# Reading a nanobody's interface with a HicA toxin

Our target is a bacterial HicA family toxin, the toxic partner in a type II toxin-antitoxin system.

Here is its sequence: MPLKPLPYREVKRRLEAAGFGEVSQKGSHVKFAKSTDEGTRTAIVPRHREITIGTLGSILRQAGISVEEFEGL

And here is our starting nanobody: QVQLQESGGGLVQPGGSLRLSCAASGRVTGVLNASWFRQAPGKEREFVATAFYITGETFYADSVQGRFTVSRDNAKNTVYLQMNSLKPEDTAVYYCAINIRIRRGIYQYYWGQGTQVTVSS

Predicted starting complex, target first:
């Protein structure tokens, strides 16, 4: 399944299901982080009604989550 | 099945202190992080603090940095929020949330029902 646009709340829910938690907010952007034995991963998510496919791709790269993993969340 | 219960809220004068507790019960294993959020009337819920269990790192909203401290007692499955130098703008319902591993690579947040903090003369 290819990525599709999603609202902030759904992107947040899936990141949380992957073990990320909110660690800061600056304006309309929320920073999520997950601590692992290999280090800390972060992803910055805009709080938009619709997050575009391009932005989702960037979020997943930051988070280290494959499209396949994300779709299973 | 995990249940969270916040306690320690109340009425306090500006400049005062309160310590909130969040007691977790049920199958509480595999906690990855614990967080505090708050919601004032007519406002969106906002992030207050997070503690990561693996590294011990803590994070705070700018508005509370230096005044609030998140901590935990793993033996009691309890998370705390020490709130010092309280201001009227800290008035809100405070919620705890704990992210727990439910299976390999999959986590779930559990939320408490909230405790009221009122900072007023």
């Amino acid at each position: 399944m290819p990525l599709k646009p999603l609202p902030y709340r759904e992107v947040k829910r899936r990141l949380e299901a992957a073990g990320f938690g909110e660690v800061s907010q600056k304006g309309s952007h929320v920073k999520f982080a997950k601590s692992t034995d290999e280090g800390t991963r972060t992803a910055i998510v805009p709080r938009h009604r619709e997050i575009t496919i391009g932005t989702l791709g960037s979020i997943l790269r930051q988070a280290g989550i494959s499209v396949e993993e994300f779709e299973g969340l | 099945q995990v249940q969270l219960q916040e306690s320690g809220g109340g009425l306090v004068q500006p400049g005062g202190s309160l310590r909130l507790s969040c007691a977790a019960s049920g199958r509480v294993t595999g906690v990855l992080n614990a967080s505090w959020f708050r919601q004032a009337p007519g406002k969106e819920r906002e992030f207050v603090a997070t503690a990561f269990y693996i590294t011990g790192e803590t994070f705070y909203a700018d508005s509370v940095q230096g005044r609030f401290t998140v901590s935990r007692d793993n033996a009691k499955n309890t998370v705390y929020l020490q709130m010092n130098s309280l201001k009227p703008e800290d008035t809100a319902v405070y919620y705890c949330a704990i992210n727990i591993r439910i299976r390999r690579g999959i986590y779930q947040y559990y939320w408490g029902q909230g405790t009221q903090v009122t900072v007023s003369s």

The site covers the end of a target helix, E16 to A18, the loop at G19 and F20, and strands carrying G21 to S24 and A33 to S35. The binder's CDR3 meets the helix, CDR1 meets the loop, and CDR2 and the framework lie against the strands. Numbering is sequential along each chain and follows no antibody scheme.

Every structure and outcome I describe is computed, and none has been confirmed by experiment. We compare each mutant with the parent sequence, meaning the best design so far.

## 1. I106→R

Scoring of I106→R against the target places it above the parent sequence. In CDR3, isoleucine only grazes target A17 and L73. Arginine lies against L73 and hydrogen-bonds to the target backbone at G72, although binder E57 loses its bond to target T40. Longer reach may be what helps, and we carry R106 forward.

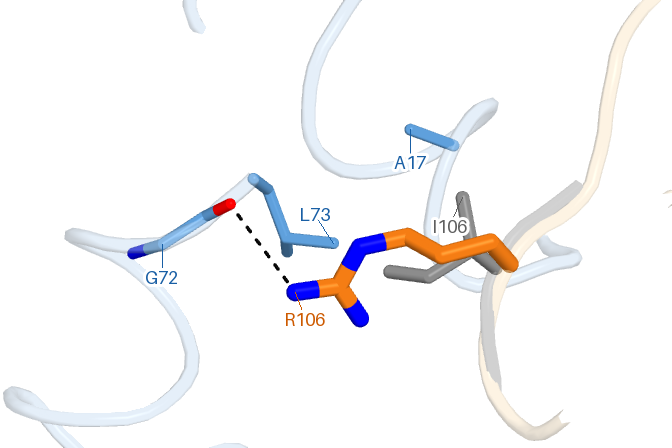
Binder I106→R, with the old side chain in gray, the new in orange, and target A17, G72 and L73 in blue. In every panel, a dashed line is a polar contact in that particular model; the text counts only contacts that most of the models share.

## 2. F52→L

The way I see it, F52→L is a predicted gain for binding. In CDR2, phenylalanine touches target V23, A33 and S35, while leucine keeps only S35. But look at the neighbors: binder F37 and T50 now pack against target E22 and V23, and binder I54 gains a backbone hydrogen bond to S35. Perhaps a smaller hydrophobic group lets them settle. We keep L52.

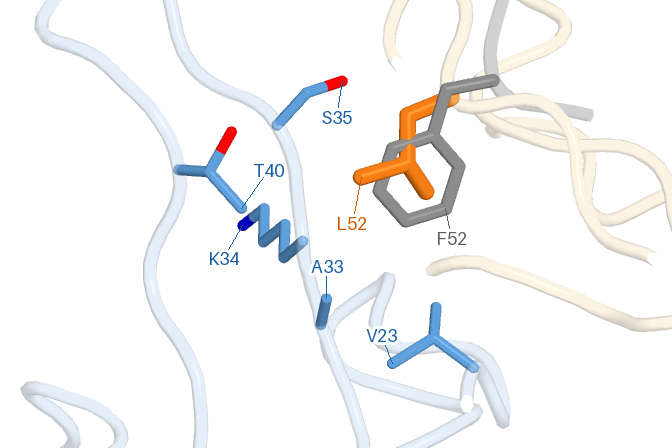
Binder F52→L with target V23, A33 and S35.

## 3. L32→H

If L32→H were made, predicted binding would be essentially untouched. This CDR1 leucine rests against target G19 and K34. Histidine does too, adding hydrogen bonds to the target backbone at G19 and S35. Binder N99, however, loses its bond to target F20, which may offset them. We stay with the parent sequence.

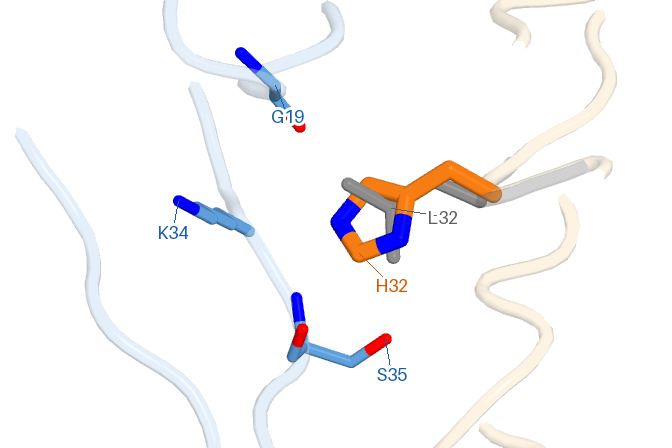
Binder L32→H with target G19, K34 and S35.

## 4. F59→W

If you make F59→W, predicted binding stays put. Either ring at this CDR2 position covers target V23. Tryptophan also reaches target K31, but that extra surface apparently adds little, so F59 stays.

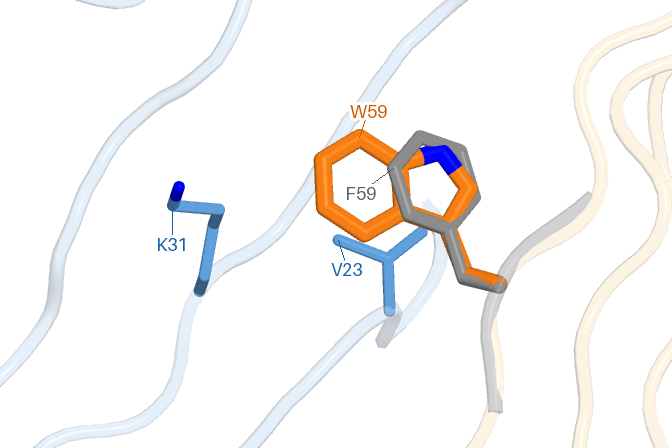
Binder F59→W with target V23 and K31.

## 5. Y107→F

When Y107→F is introduced, the modelled complex is about as tight as before. Both CDR3 residues lie along target A17, A18 and G19. The hydrogen bond to A17 runs backbone to backbone, so it survives removal of the hydroxyl. We retain tyrosine.

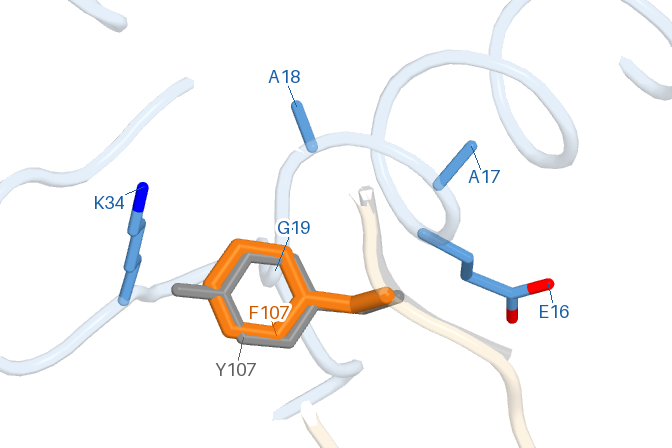
Binder Y107→F with target A17, A18 and G19.

## 6. F59→L

The prediction for F59→L places it below the parent sequence. Leucine still touches target V23, but binder F47 loses target S24, and binder T50 and N99 lose hydrogen bonds to the target backbone at E22 and F20. I suspect an aromatic ring here helps seat the wider interface. We keep phenylalanine.

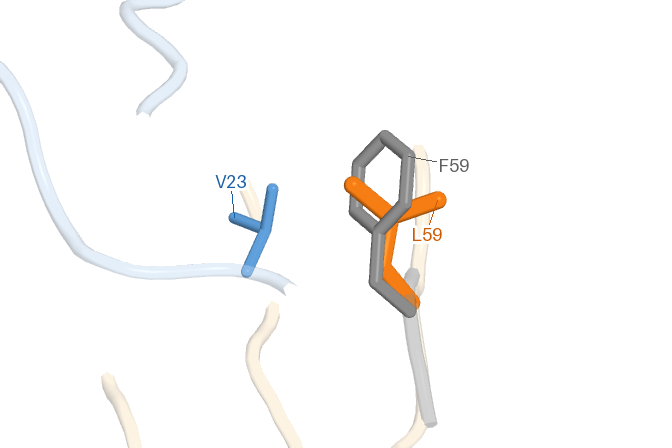
Binder F59→L with target V23.

## 7. Y109→R

As I read it, Y109→R is a predicted loss for binding. This CDR3 tyrosine lies against target E16 and G21. Arginine forms a salt bridge with E16 but gives up G21, and binder R106 loses its bond to target G72. Pairing charges apparently cannot replace the ring's fit, so Y109 remains.

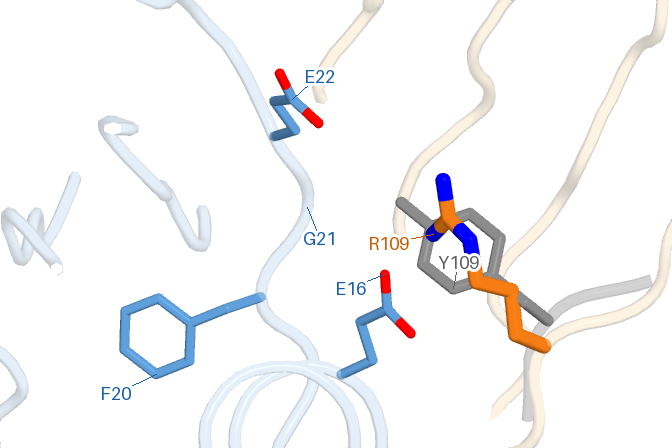
Binder Y109→R with target E16 and G21.

## 8. L32→F

If L32→F were made, we would expect binding to be compromised. Where leucine touches target G19 and K34, phenylalanine finds no lasting contact. A bulky, rigid group with no polar atoms may fit this stretch poorly. We set this mutant aside.

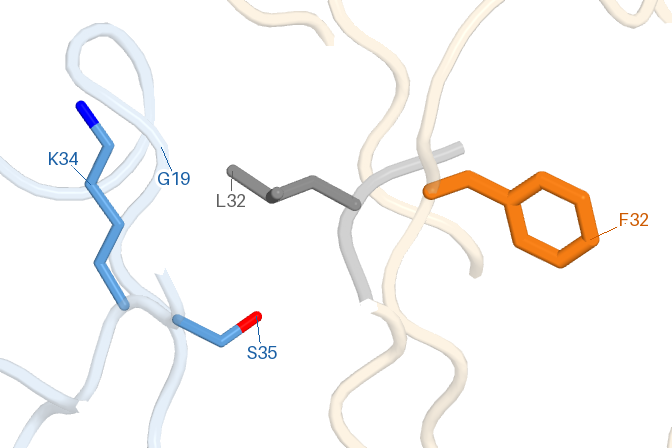
Binder L32→F with target G19, K34 and S35.

## 9. L32→R

Make L32→R, and computed binding stays about where it is. Arginine trades leucine's packing for a hydrogen bond to the backbone of target S35, while bringing its positive charge near target K34. These effects may cancel, and the parent sequence stands.

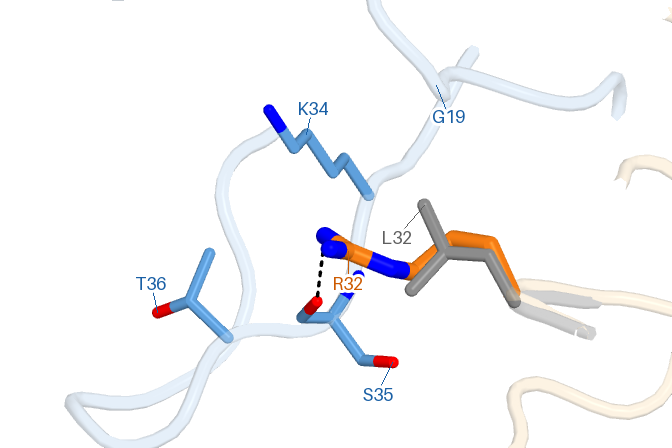
Binder L32→R with target G19, K34 and S35.

## 10. L32→N

With L32→N introduced, the predicted strength of the complex is much the same. Asparagine replaces leucine's packing with a hydrogen bond to the backbone of target G19, while binder N99 loses its bond to target F20. It looks like an even trade, and we leave it.

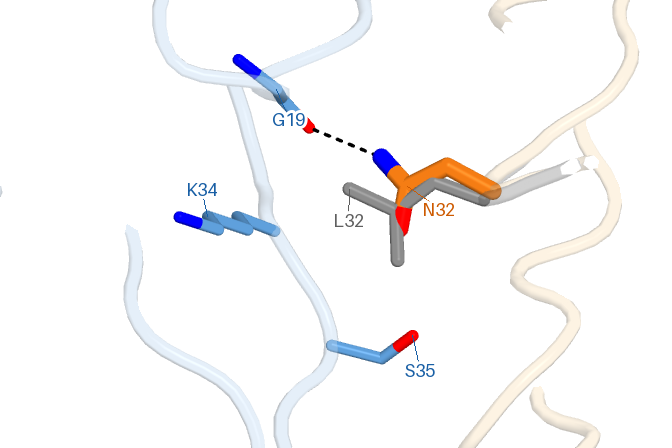
Binder L32→N with target G19, K34 and S35.

## 11. Y109→F

Scoring puts Y109→F level with the parent sequence. Phenylalanine preserves the contacts with target E16 and G21, suggesting that the ring matters more than the hydroxyl. We continue with tyrosine.

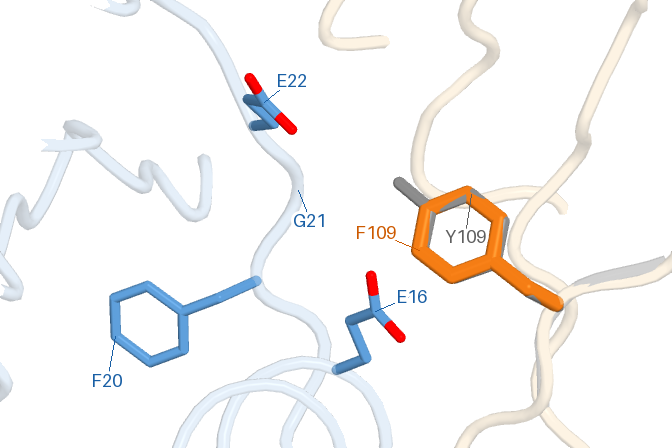
Binder Y109→F with target E16 and G21.

## 12. L52→N

To my eye, L52→N is a large loss in predicted binding. Asparagine only brushes target S35, where leucine packs. Binder I54 picks up target D37, but binder L32 and F37 lose target K34 and E22, and binder T50 loses its hydrogen bond to E22. Since the side chains are similar in size, polarity is the likely problem. L52 stays.

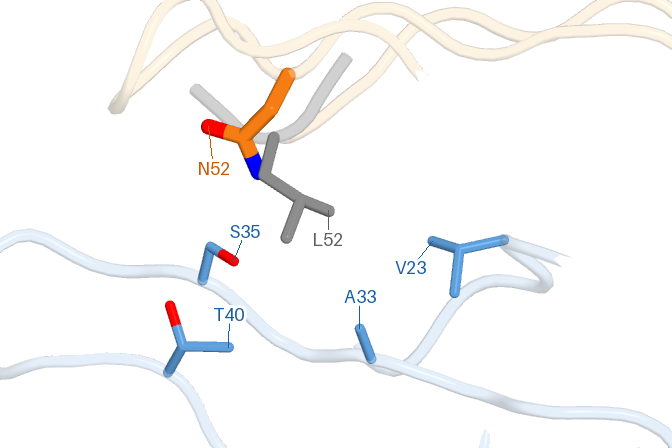
Binder L52→N with target V23, A33 and S35.

## 13. R106→M

If R106→M were made, modelled binding would be largely unaffected. Methionine keeps the contact with target L73 but lacks the hydrogen bond to target G72. So arginine's advantage over isoleucine probably comes from a long, flexible chain reaching L73, more than from charge. We retain arginine.

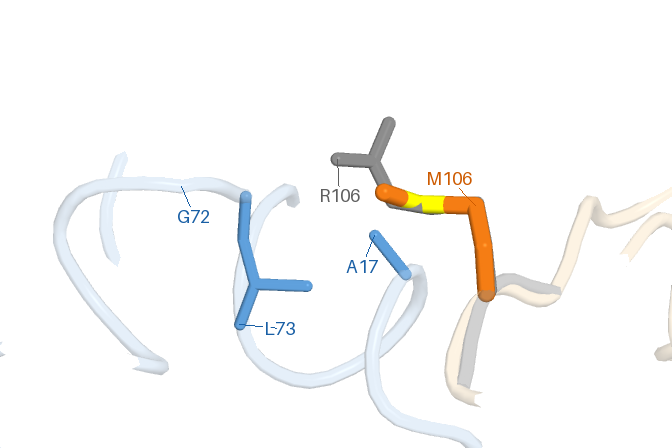
Binder R106→M with target A17, G72 and L73.

## 14. N99→F

If you make N99→F, predicted binding goes down sharply. This CDR3 asparagine hydrogen-bonds to the target backbone at E16 and F20. Phenylalanine instead packs against E16 and G19 through G21. Binder Y109 gains a bond to target E22, but binder L32 loses its packing and binder F47 loses E22. I infer that the ring sacrifices well-placed hydrogen bonds and displaces its neighbors. We keep N99.

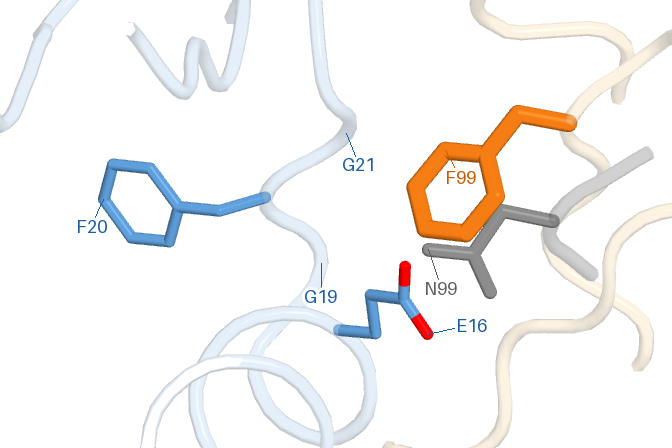
Binder N99→F with target E16, G19, F20 and G21.

## 15. L32→S

When L32→S is introduced, the modelled complex is tighter. Serine gives up target K34 but still touches G19 and now hydrogen-bonds to its backbone. Binder L52 gains target A33, and binder T55 gains a backbone hydrogen bond to target S35, though binder F37 and T55 lose packing against target E22 and G39. A small residue may let CDR2 sit more snugly. We carry S32 forward.

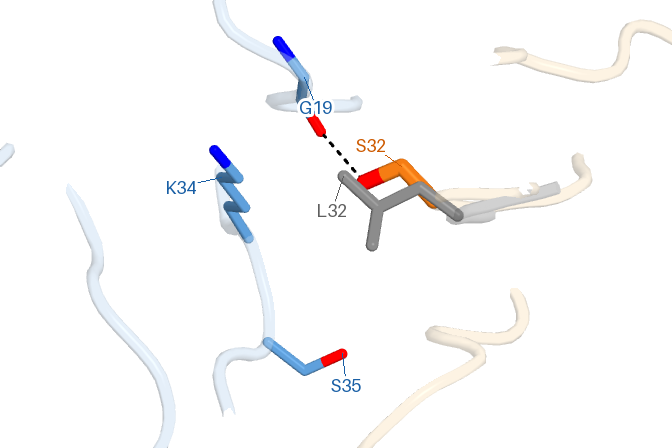
Binder L32→S with target G19, K34 and S35.

## 16. Y109→W

The prediction places Y109→W far below the parent sequence. Tryptophan keeps target E16 and adds G21. Elsewhere, binder S32 and L52 lose packing against target G19 and A33, and binder T55 swaps its bond to target S35 for contacts with G39 and T40. The larger ring seems to shift the whole fit, so we keep tyrosine.

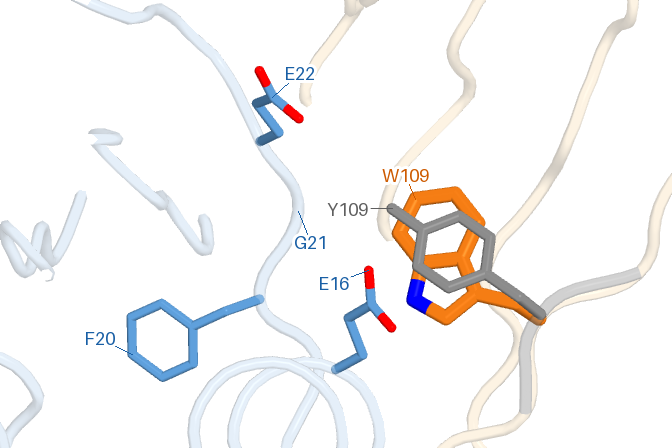
Binder Y109→W with target E16 and G21.

## 17. S32→A

The way I see it, S32→A is a non-event for predicted binding. Alanine still touches target G19 but loses the hydrogen bond. That points to small size as serine's main advantage. The parent sequence keeps S32.

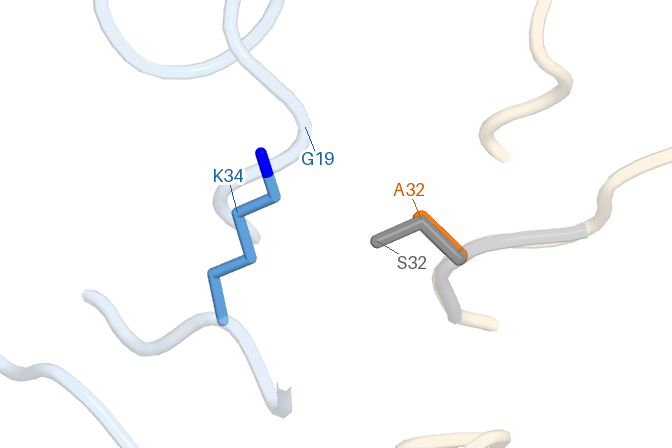
Binder S32→A with target G19 and K34.

## What this target wants

The best design combines the substitutions L32→S, F52→L and I106→R. It is predicted to bind far better than the starting nanobody, with a confidently modelled interface.

Here is its sequence: QVQLQESGGGLVQPGGSLRLSCAASGRVTGVSNASWFRQAPGKEREFVATALYITGETFYADSVQGRFTVSRDNAKNTVYLQMNSLKPEDTAVYYCAINIRIRRGRYQYYWGQGTQVTVSS

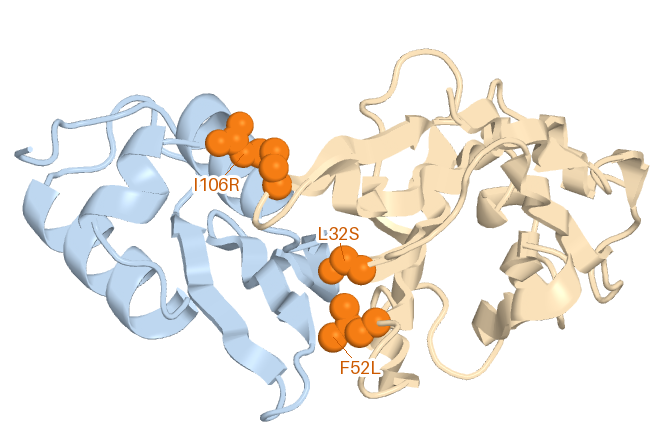
The final complex, with the target in pale blue, the binder in pale orange, and the substituted side chains as orange spheres.

So what do the predictions favor? First, a binder that hydrogen-bonds to the target's exposed backbone: N99 to target E16 and F20, T50 to target E22, and the backbone of Y107 to target A17. Binder I54 and T55 hold target S35, F47 covers target E22 to S24, and D62 pairs with target K26, though these positions go untested.

Second, they favor side chains sized to their places. On the binder, that means a small residue at 32, a medium hydrophobic one at 52, and a long, flexible one at 106 to reach target L73. Position 59 suits an aromatic ring over target V23, while 107 and 109 accept tyrosine or phenylalanine.

Finally, they argue against phenylalanine at 32, leucine at 59 and arginine at 109, and most strongly against asparagine at 52, phenylalanine at 99 and tryptophan at 109. In these models, a new local contact is worth little if the rest of the interface loses its fit.